Researcher: The target is the lipoyl-binding domain of glycine cleavage system H protein from Listeria monocytogenes serovar 1/2a.

Target sequence: SYVIGITDFAQDQLGDIVFVELPEVGDTVTKGDSIGSIESVKTVSDFYAPVTGKVVAVNETLEDEPELINSNPYDTGWILKLE

Starting binder sequence: SDDNLTIDDVADEIVDEIVDNVGNLSDDQIKELRDIILDQLKELGGDDPKKAKELYYKQYGPIYAIKDNSG

The predicted pose of the binder on its target:
Amino acid sequence: SYVIGITDFAQDQLGDIVFVELPEVGDTVTKGDSIGSIESVKTVSDFYAPVTGKVVAVNETLEDEPELINSNPYDTGWILKLE
Amino acid sequence: SDDNLTIDDVADEIVDEIVDNVGNLSDDQIKELRDIILDQLKELGGDDPKKAKELYYKQYGPIYAIKDNSG
């Protein structure tokens, strides 16, 4: 499967993340489609599928702790998984 | 300088940043990540690497996709 998230560079450019909109487990996404959004104190950015696949997991912790994307984007701040 | 930049060079630069931050990626994982990023860059502006890089970070660049080994 693919682990999907945002880079450390990207989180630094966006600023403090306050909300994420995620797809549902079971959804099929196509490469290049908007599949959700990431809202920071500065802006809202669309979240695009980097590959075609089926959503098999979402990081539900981000509902309560979206700042994990800022503090630990490659570990606890992962966003979703595609197959 | 800037006139030496190619779309492949931009892809390599982005991949290096991700690999440095994630760590422990296999050669196969790195290759697949690079292919995804290269394809995104070509879609955005394949003949203008500087512009593609700028647009990449606005649209696709916030996003990494790292394939695990099905385990």

All structures and outcomes here are computed predictions, not laboratory measurements.

The first design changes Tyr64 to Asp and Ala65 to Phe in the binder's strand. The starting binder has no reliable pose, so neither residue has known contacts. Is this variant predicted to bind more strongly?

Modeller: No, it appears comparable. It also lacks a reliable pose, so it says little about either position. The starting binder remains the reference.

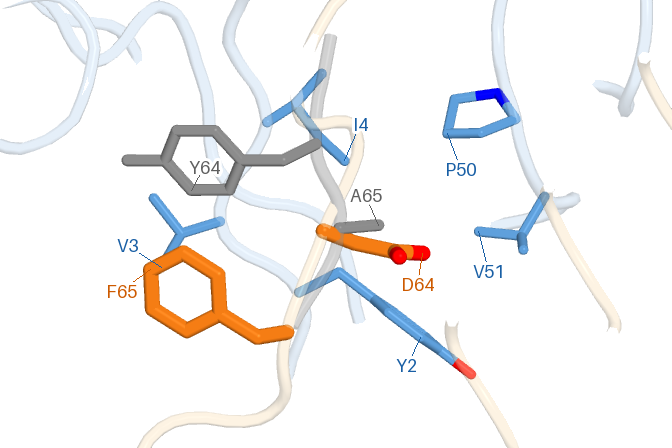
Tyr64 to Asp and Ala65 to Phe near target Tyr2, Ile4 and Pro50, with the old binder laid onto the new pose, old side chains gray, new ones orange and target residues blue. Dashes in these pictures mark polar contacts in a single prediction; the description keeps to bonds found in a majority of the models.

Researcher: Take Ile63 to Val in the strand and Asp68 to Glu in the following loop, again without known contacts. Is that positive, negative or null for affinity?

Modeller: Positive, most likely, and the model now gives a credible pose. Val63 rests against target Ile4, Phe47 and Pro50. Glu68 hydrogen-bonds with target Ser1, touches Val3 and forms a salt bridge with Lys81. A better hydrophobic fit or the longer acid's reach could explain the gain. Both changes enter the reference.

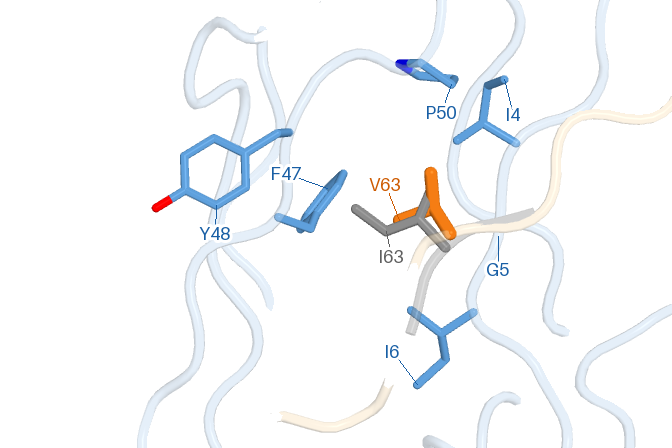
Ile63 to Val among target Ile4, Phe47 and Pro50.

Researcher: Glu43, in the binder's second helix, grazes target Lys31, and strand residue Lys67 lies against target Tyr2. Does Glu43 to Arg with Lys67 to Ile enhance binding?

Modeller: No, it reduces predicted binding. Ile67 still touches Tyr2, while Arg43 puts a positive charge against Lys31. Repulsion is a plausible cause, though Ile67 may share the blame. The reference stays.

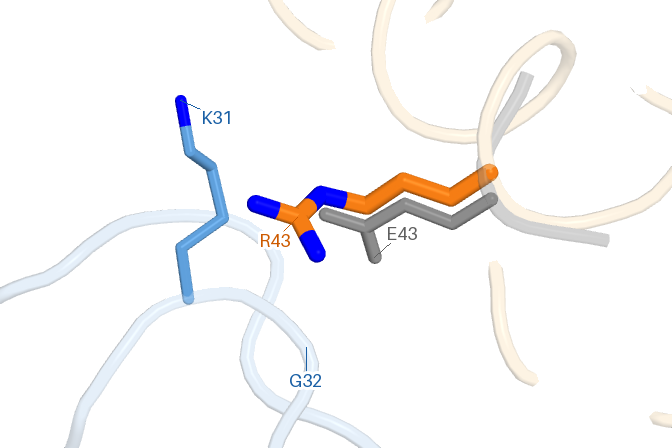
Glu43 to Arg beside target Lys31 and Gly32.

Researcher: Pro62, in the loop before the binder's strand, only brushes target Thr7. Is Pro62 to Lys predicted to bind more strongly?

Modeller: Yes, it appears stronger. Lys62 pairs its backbone with Thr7, lies against target Ala10 and hydrogen-bonds to Ser45. Binder Gly61 also gains a backbone hydrogen bond to Thr7. Proline restricts the backbone and has no amide hydrogen, so replacing it probably extends the strand pairing, with a side chain that suits the site. This becomes the reference.

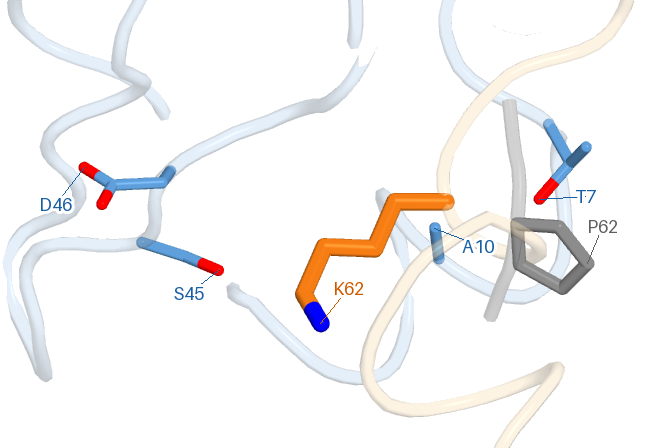
Pro62 to Lys near target Thr7, Ala10 and Ser45.

Researcher: Ile36, in the second helix, sits against target Tyr2 and Val51, and Lys67 also touches Tyr2. How would you rate Ile36 to Tyr with Lys67 to Asn?

Modeller: Strongly negative, most likely. The model no longer places the binder reliably. Tyrosine may crowd the spot that isoleucine fills, or asparagine may suit the strand poorly. Neither is kept.

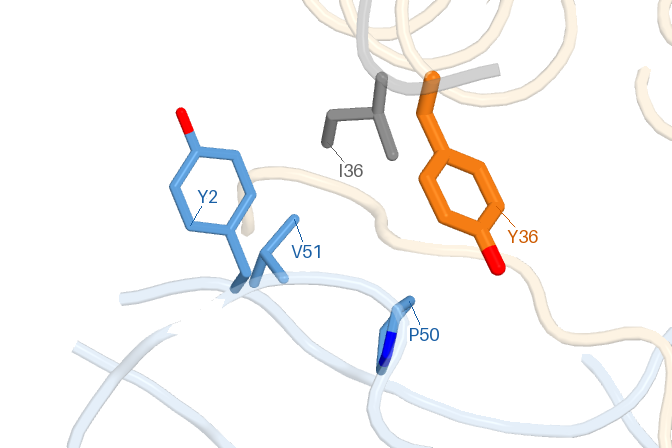
Ile36 to Tyr near target Tyr2, Pro50 and Val51.

Researcher: Binder Tyr64 touches the target from Ile4 to Thr7 and at Pro73 and Tyr74, hydrogen-bonding to the backbones of Gly5 and Pro73. Binder Ala65 touches Pro50. Does Tyr64 to Glu with Ala65 to Val enhance binding?

Modeller: No, predicted binding falls sharply, and no dependable pose remains. A charge may be unwelcome on this fairly nonpolar surface, or valine may be too large beside Pro50. The reference holds.

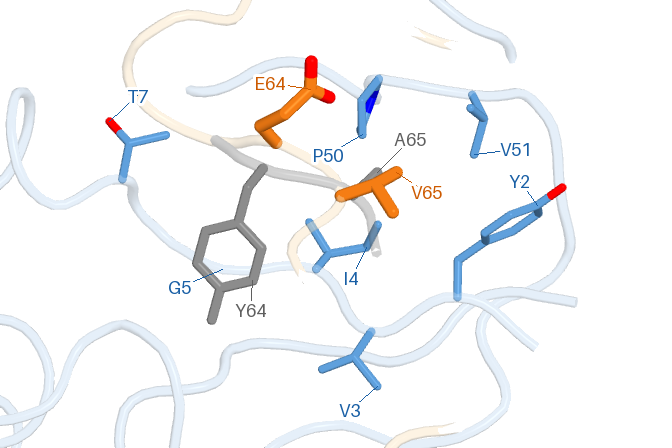
Tyr64 to Glu and Ala65 to Val near target Ile4, Gly5, Thr7 and Pro50.

Researcher: Binder Val63 contacts target Phe47 and Pro50, and Lys67 contacts Tyr2. Is Val63 to Ile with Lys67 to Met predicted to bind more strongly?

Modeller: No, it appears weaker. Both keep their partners, and Ile63 also reaches target Tyr48, so the contacts do not explain the decline. Both changes are dropped.

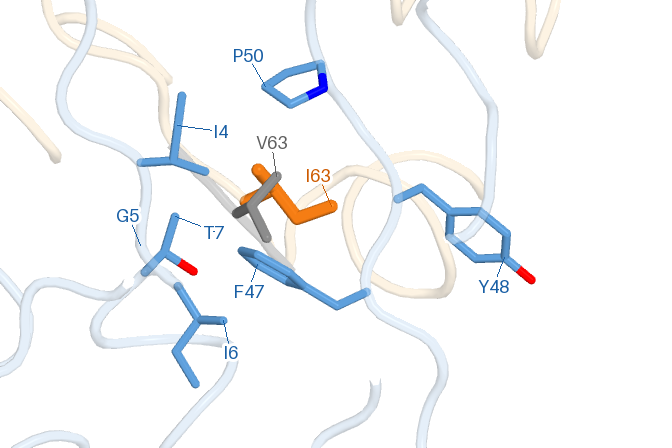
Val63 to Ile near target Phe47, Tyr48 and Pro50.

Researcher: Val22, in the binder's first helix, leans on target Tyr74. How would you rate Val22 to Trp?

Modeller: Null, most likely. Trp22 keeps Tyr74 and adds target Val3. This may be an edge position that accommodates bulk without rewarding it. The reference keeps valine.

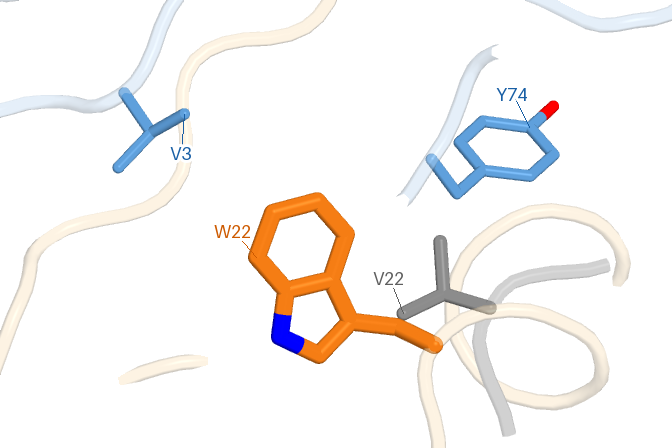
Val22 to Trp beside target Val3 and Tyr74.

Researcher: Binder Tyr64 has its broad contact with target Ile4 through Thr7, Pro73 and Tyr74. Does Tyr64 to Val enhance binding?

Modeller: Yes, it enhances predicted binding. Val64 keeps the backbone pairing with Gly5 and touches Thr7 and Tyr74, giving up the rest. Binder Ala65 gains contact with target Tyr2, while Lys62 loses its hydrogen bond to Ser45. Valine favors strand geometry, which may matter more here than the ring's extra contacts. Val64 joins the reference.

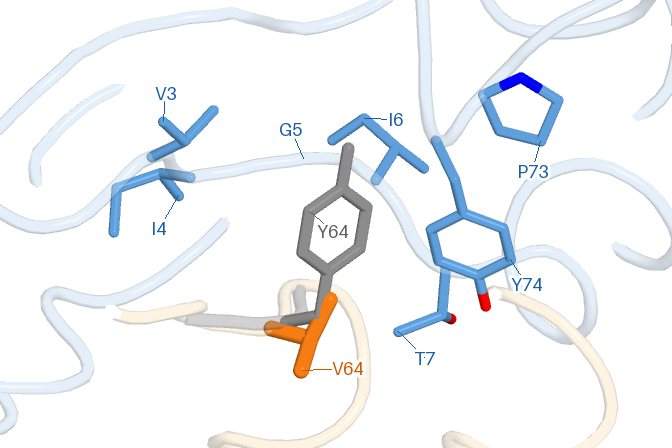
Tyr64 to Val near target Gly5, Thr7, Pro73 and Tyr74.

Researcher: Binder Lys62 pairs with the backbone of target Thr7 and touches Ala10 and Ser45. Is Lys62 to Phe predicted to bind more strongly?

Modeller: No, it appears much weaker. Phe62 retains those contacts and adds target Leu14, but binder Tyr60 loses Lys31 and Pro50, and Val63 loses Ile4. The rigid ring may push its neighbors out of place. Lysine stays.

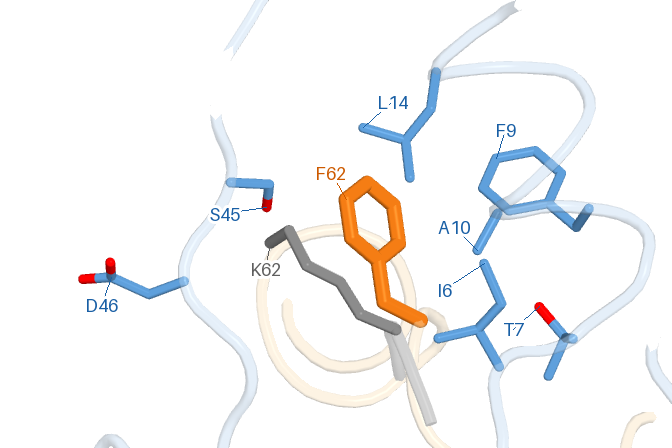
Lys62 to Phe near target Thr7, Ala10, Leu14 and Ser45.

Researcher: Binder Lys67 lies against target Tyr2. How would you rate Lys67 to Leu on its own?

Modeller: Strongly negative, most likely. The pose shifts, with Leu67 pairing with target Val3 and touching Tyr74 and Trp78. Binder Ile36 gains Pro50, but Gln40 loses its hydrogen bond to that residue's backbone, Glu43 loses a salt bridge with Lys31, and Tyr60 leaves Lys31. Leucine may favor a different hydrophobic patch and pull the strand out of register. It is not kept.

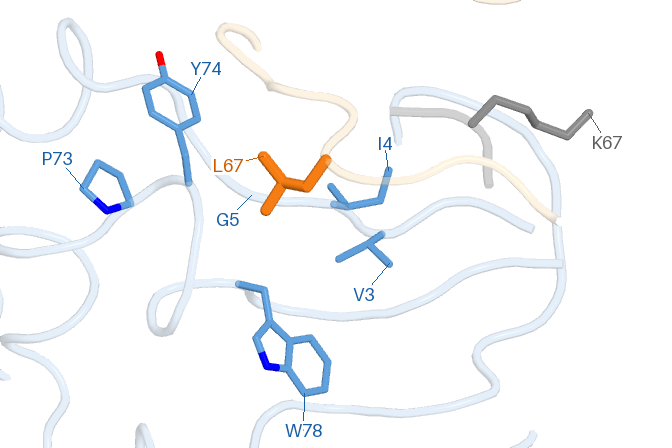
Lys67 to Leu near target Val3, Tyr74 and Trp78, with the old binder laid onto the new pose.

Researcher: Ile66, in the binder's strand, pairs its backbone with target Val3. Does Ile66 to His enhance binding?

Modeller: No, it greatly reduces predicted binding, leaving no trustworthy pose. Histidine has the same backbone groups, so isoleucine's branched, nonpolar side chain probably helps hold the strand in shape. The reference is unchanged.

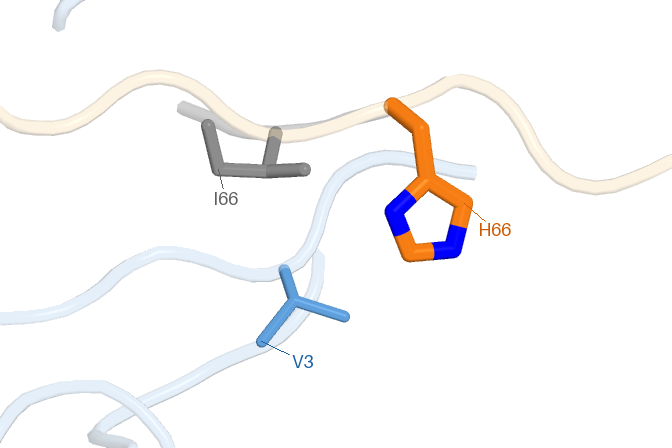
Ile66 to His near target Val3, with the variant laid onto the earlier design's pose.

Researcher: Glu32, in the second helix, touches and hydrogen-bonds to target Tyr2. Binder Lys62 contacts Thr7, Ala10 and Ser45. Is Glu32 to Ser with Lys62 to Arg predicted to bind more strongly?

Modeller: No, it appears weaker. The short Ser32 hardly reaches Tyr2 and loses the hydrogen bond. Arg62 keeps Thr7 and Ala10 but leaves Ser45. Either loss could be responsible, and neither change is kept.

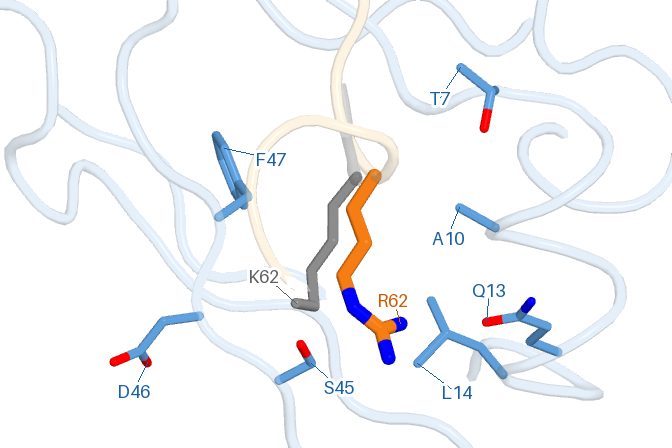
Lys62 to Arg near target Thr7, Ala10 and Ser45.

Researcher: Asn21, in the binder's first helix, touches target Tyr74, and Gln59, in its third, touches Tyr48. How would you rate Asn21 to Asp with Gln59 to Lys?

Modeller: Positive, most likely. Lys59 keeps Tyr48 and adds contact with target Gly32, including a hydrogen bond to its backbone. Binder Lys62 regains its bond to Ser45. Asp21 keeps Tyr74 but sits near the like charge of target Asp8. Lysine's reach is the more obvious explanation, though its effect is not isolated. Both enter the reference.

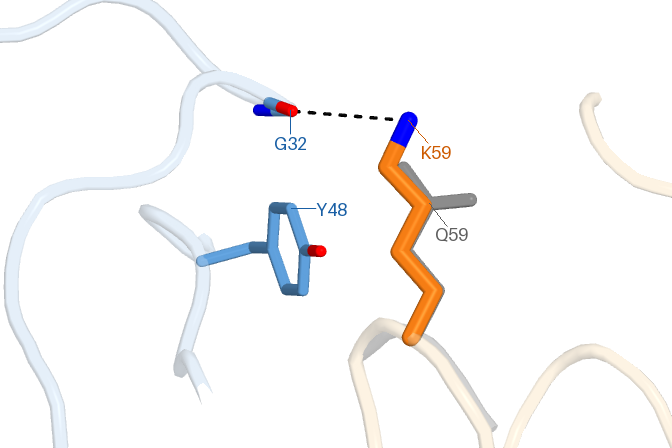
Gln59 to Lys beside target Gly32 and Tyr48.

Researcher: Binder Val63 now nestles among target Ile4, Gly5, Phe47 and Pro50. Does Val63 to Tyr enhance binding?

Modeller: No, it reduces predicted binding. Tyr63 keeps Phe47 but otherwise trades its partners for target Ile6, Ile38 and Asp46, hydrogen-bonding to the Asp46 backbone. Binder Glu32 loses its packing against Tyr2, and Lys62 its bond to Ser45. The ring seems too large for valine's site, so valine stays.

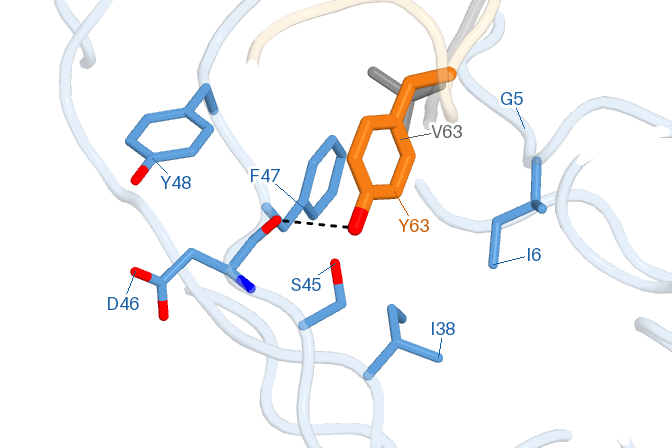
Val63 to Tyr near target Ile6, Ile38, Asp46 and Phe47.

Researcher: Binder Asp21 touches target Tyr74 near Asp8, and binder Ile36 contacts Tyr2 and Val51. Is Asp21 to His with Ile36 to Phe predicted to bind more strongly?

Modeller: No, it appears far weaker. His21 replaces the repulsion with a hydrogen bond to Asp8, but Phe36 leaves Tyr2 and Val51 for target Pro50. Despite added contacts at binder Ile18 and Val64, Glu32 loses packing on Tyr2, and Gln40 and Lys59 lose their hydrogen bonds. The ring may displace the second helix, consistent with the Tyr36 design, though neither tests position 36 alone. The reference stands.

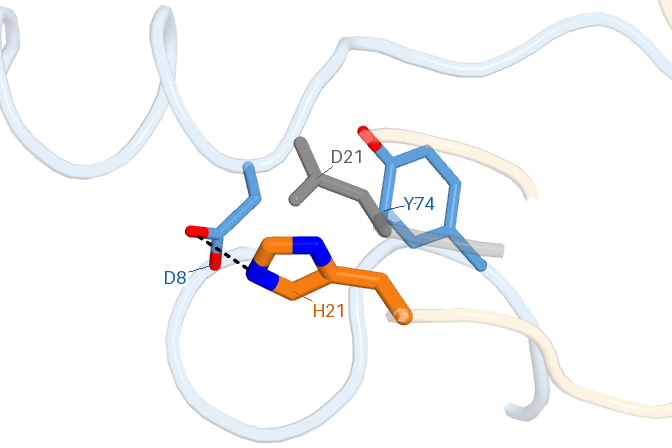
Asp21 to His beside target Asp8 and Tyr74.

Researcher: Binder Glu68 hydrogen-bonds to target Ser1 through backbone and side chain, touches Val3 and forms a salt bridge with Lys81. How would you rate Glu68 to Ser?

Modeller: Null, most likely. Of those contacts, Ser68 keeps only the backbone pairing with Ser1. The salt bridge seems dispensable, perhaps because water competes for charges at the strand's end. The reference retains glutamate.

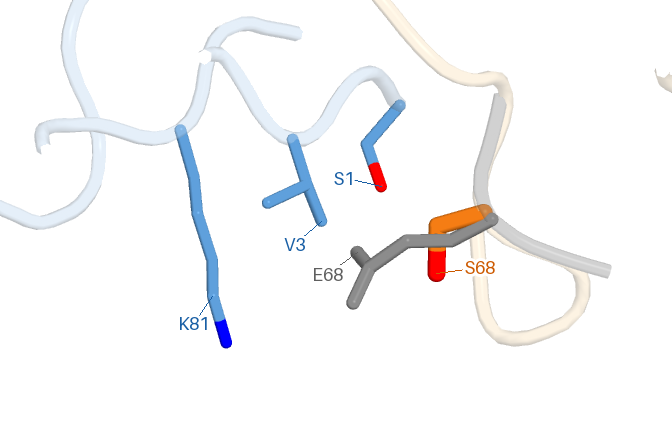
Glu68 to Ser near target Ser1, Val3 and Lys81.

Researcher: Gln40, in the second helix, hydrogen-bonds to the backbone of target Pro50, and binder Lys62 contacts Thr7, Ala10 and Ser45. Does Gln40 to Met with Lys62 to Arg enhance binding?

Modeller: No, predicted binding drops greatly. Met40 touches Pro50 but cannot donate the hydrogen bond. Arg62 still bonds to Thr7 and Ser45. Binder Tyr60 shifts from target Lys31 toward Gly32 and Tyr48, and Val63 loses Ile4 and Gly5. Losing glutamine's anchor may matter, but arginine also appears in an earlier weaker design. Neither is kept.

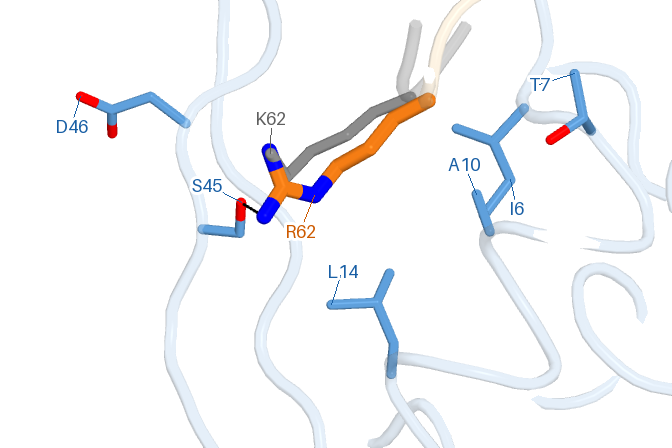
Lys62 to Arg near target Thr7, Ala10 and Ser45.

Researcher: Which design is best overall?

Modeller: It is the reference carrying Asn21 to Asp, Gln59 to Lys, Pro62 to Lys, Ile63 to Val, Tyr64 to Val and Asp68 to Glu. It has a confidently modelled interface and is predicted to bind far better than the start.

Final binder sequence: SDDNLTIDDVADEIVDEIVDDVGNLSDDQIKELRDIILDQLKELGGDDPKKAKELYYKKYGKVVAIKENSG

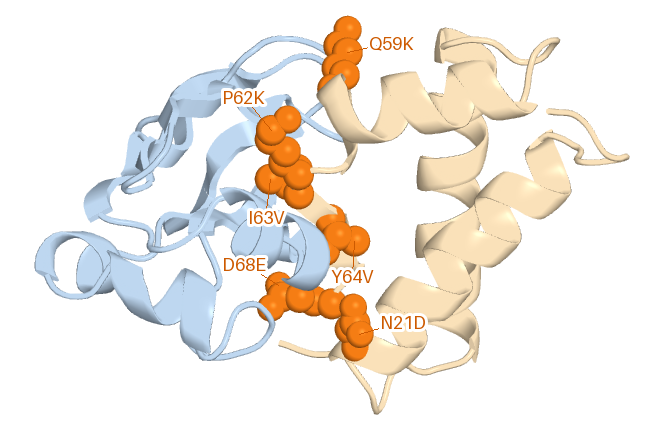
The whole final complex, with the target pale blue, the binder pale orange and side chains that differ from the start as orange spheres.

Researcher: What does this target want from a binder?

Modeller: The predictions favor a strand whose backbone pairs with target Ser1, Val3, Gly5 and Thr7, using binder positions 68, 66, 64 and 62. Compact, branched, nonpolar residues suit its middle: Val63 against target Ile4, Phe47 and Pro50, Val64 beside Thr7 and Tyr74, and Ile66. Lysine is favored on both flanks, at 62 near target Ser45 and at 67 against Tyr2.

The binder's helices appear to brace that strand, although the evidence comes from paired changes. The favored arrangement has Ile36 on target Tyr2 and Val51, hydrogen bonds from Glu32 to Tyr2, Gln40 to Pro50 and Lys59 to Gly32, and the acidic Asp39 and Glu43 facing Lys31. Binder positions 22 and 68 look tolerant.

The predictions argue against proline or phenylalanine at binder position 62, tyrosine at 63, histidine at 66 and leucine at 67. Less certainly, they disfavor rings at 36, arginine at 62 and a positive charge facing target Lys31. Side chains that preserve the strand pairing and the surrounding fit tend to fare better than those that merely reach more of the target.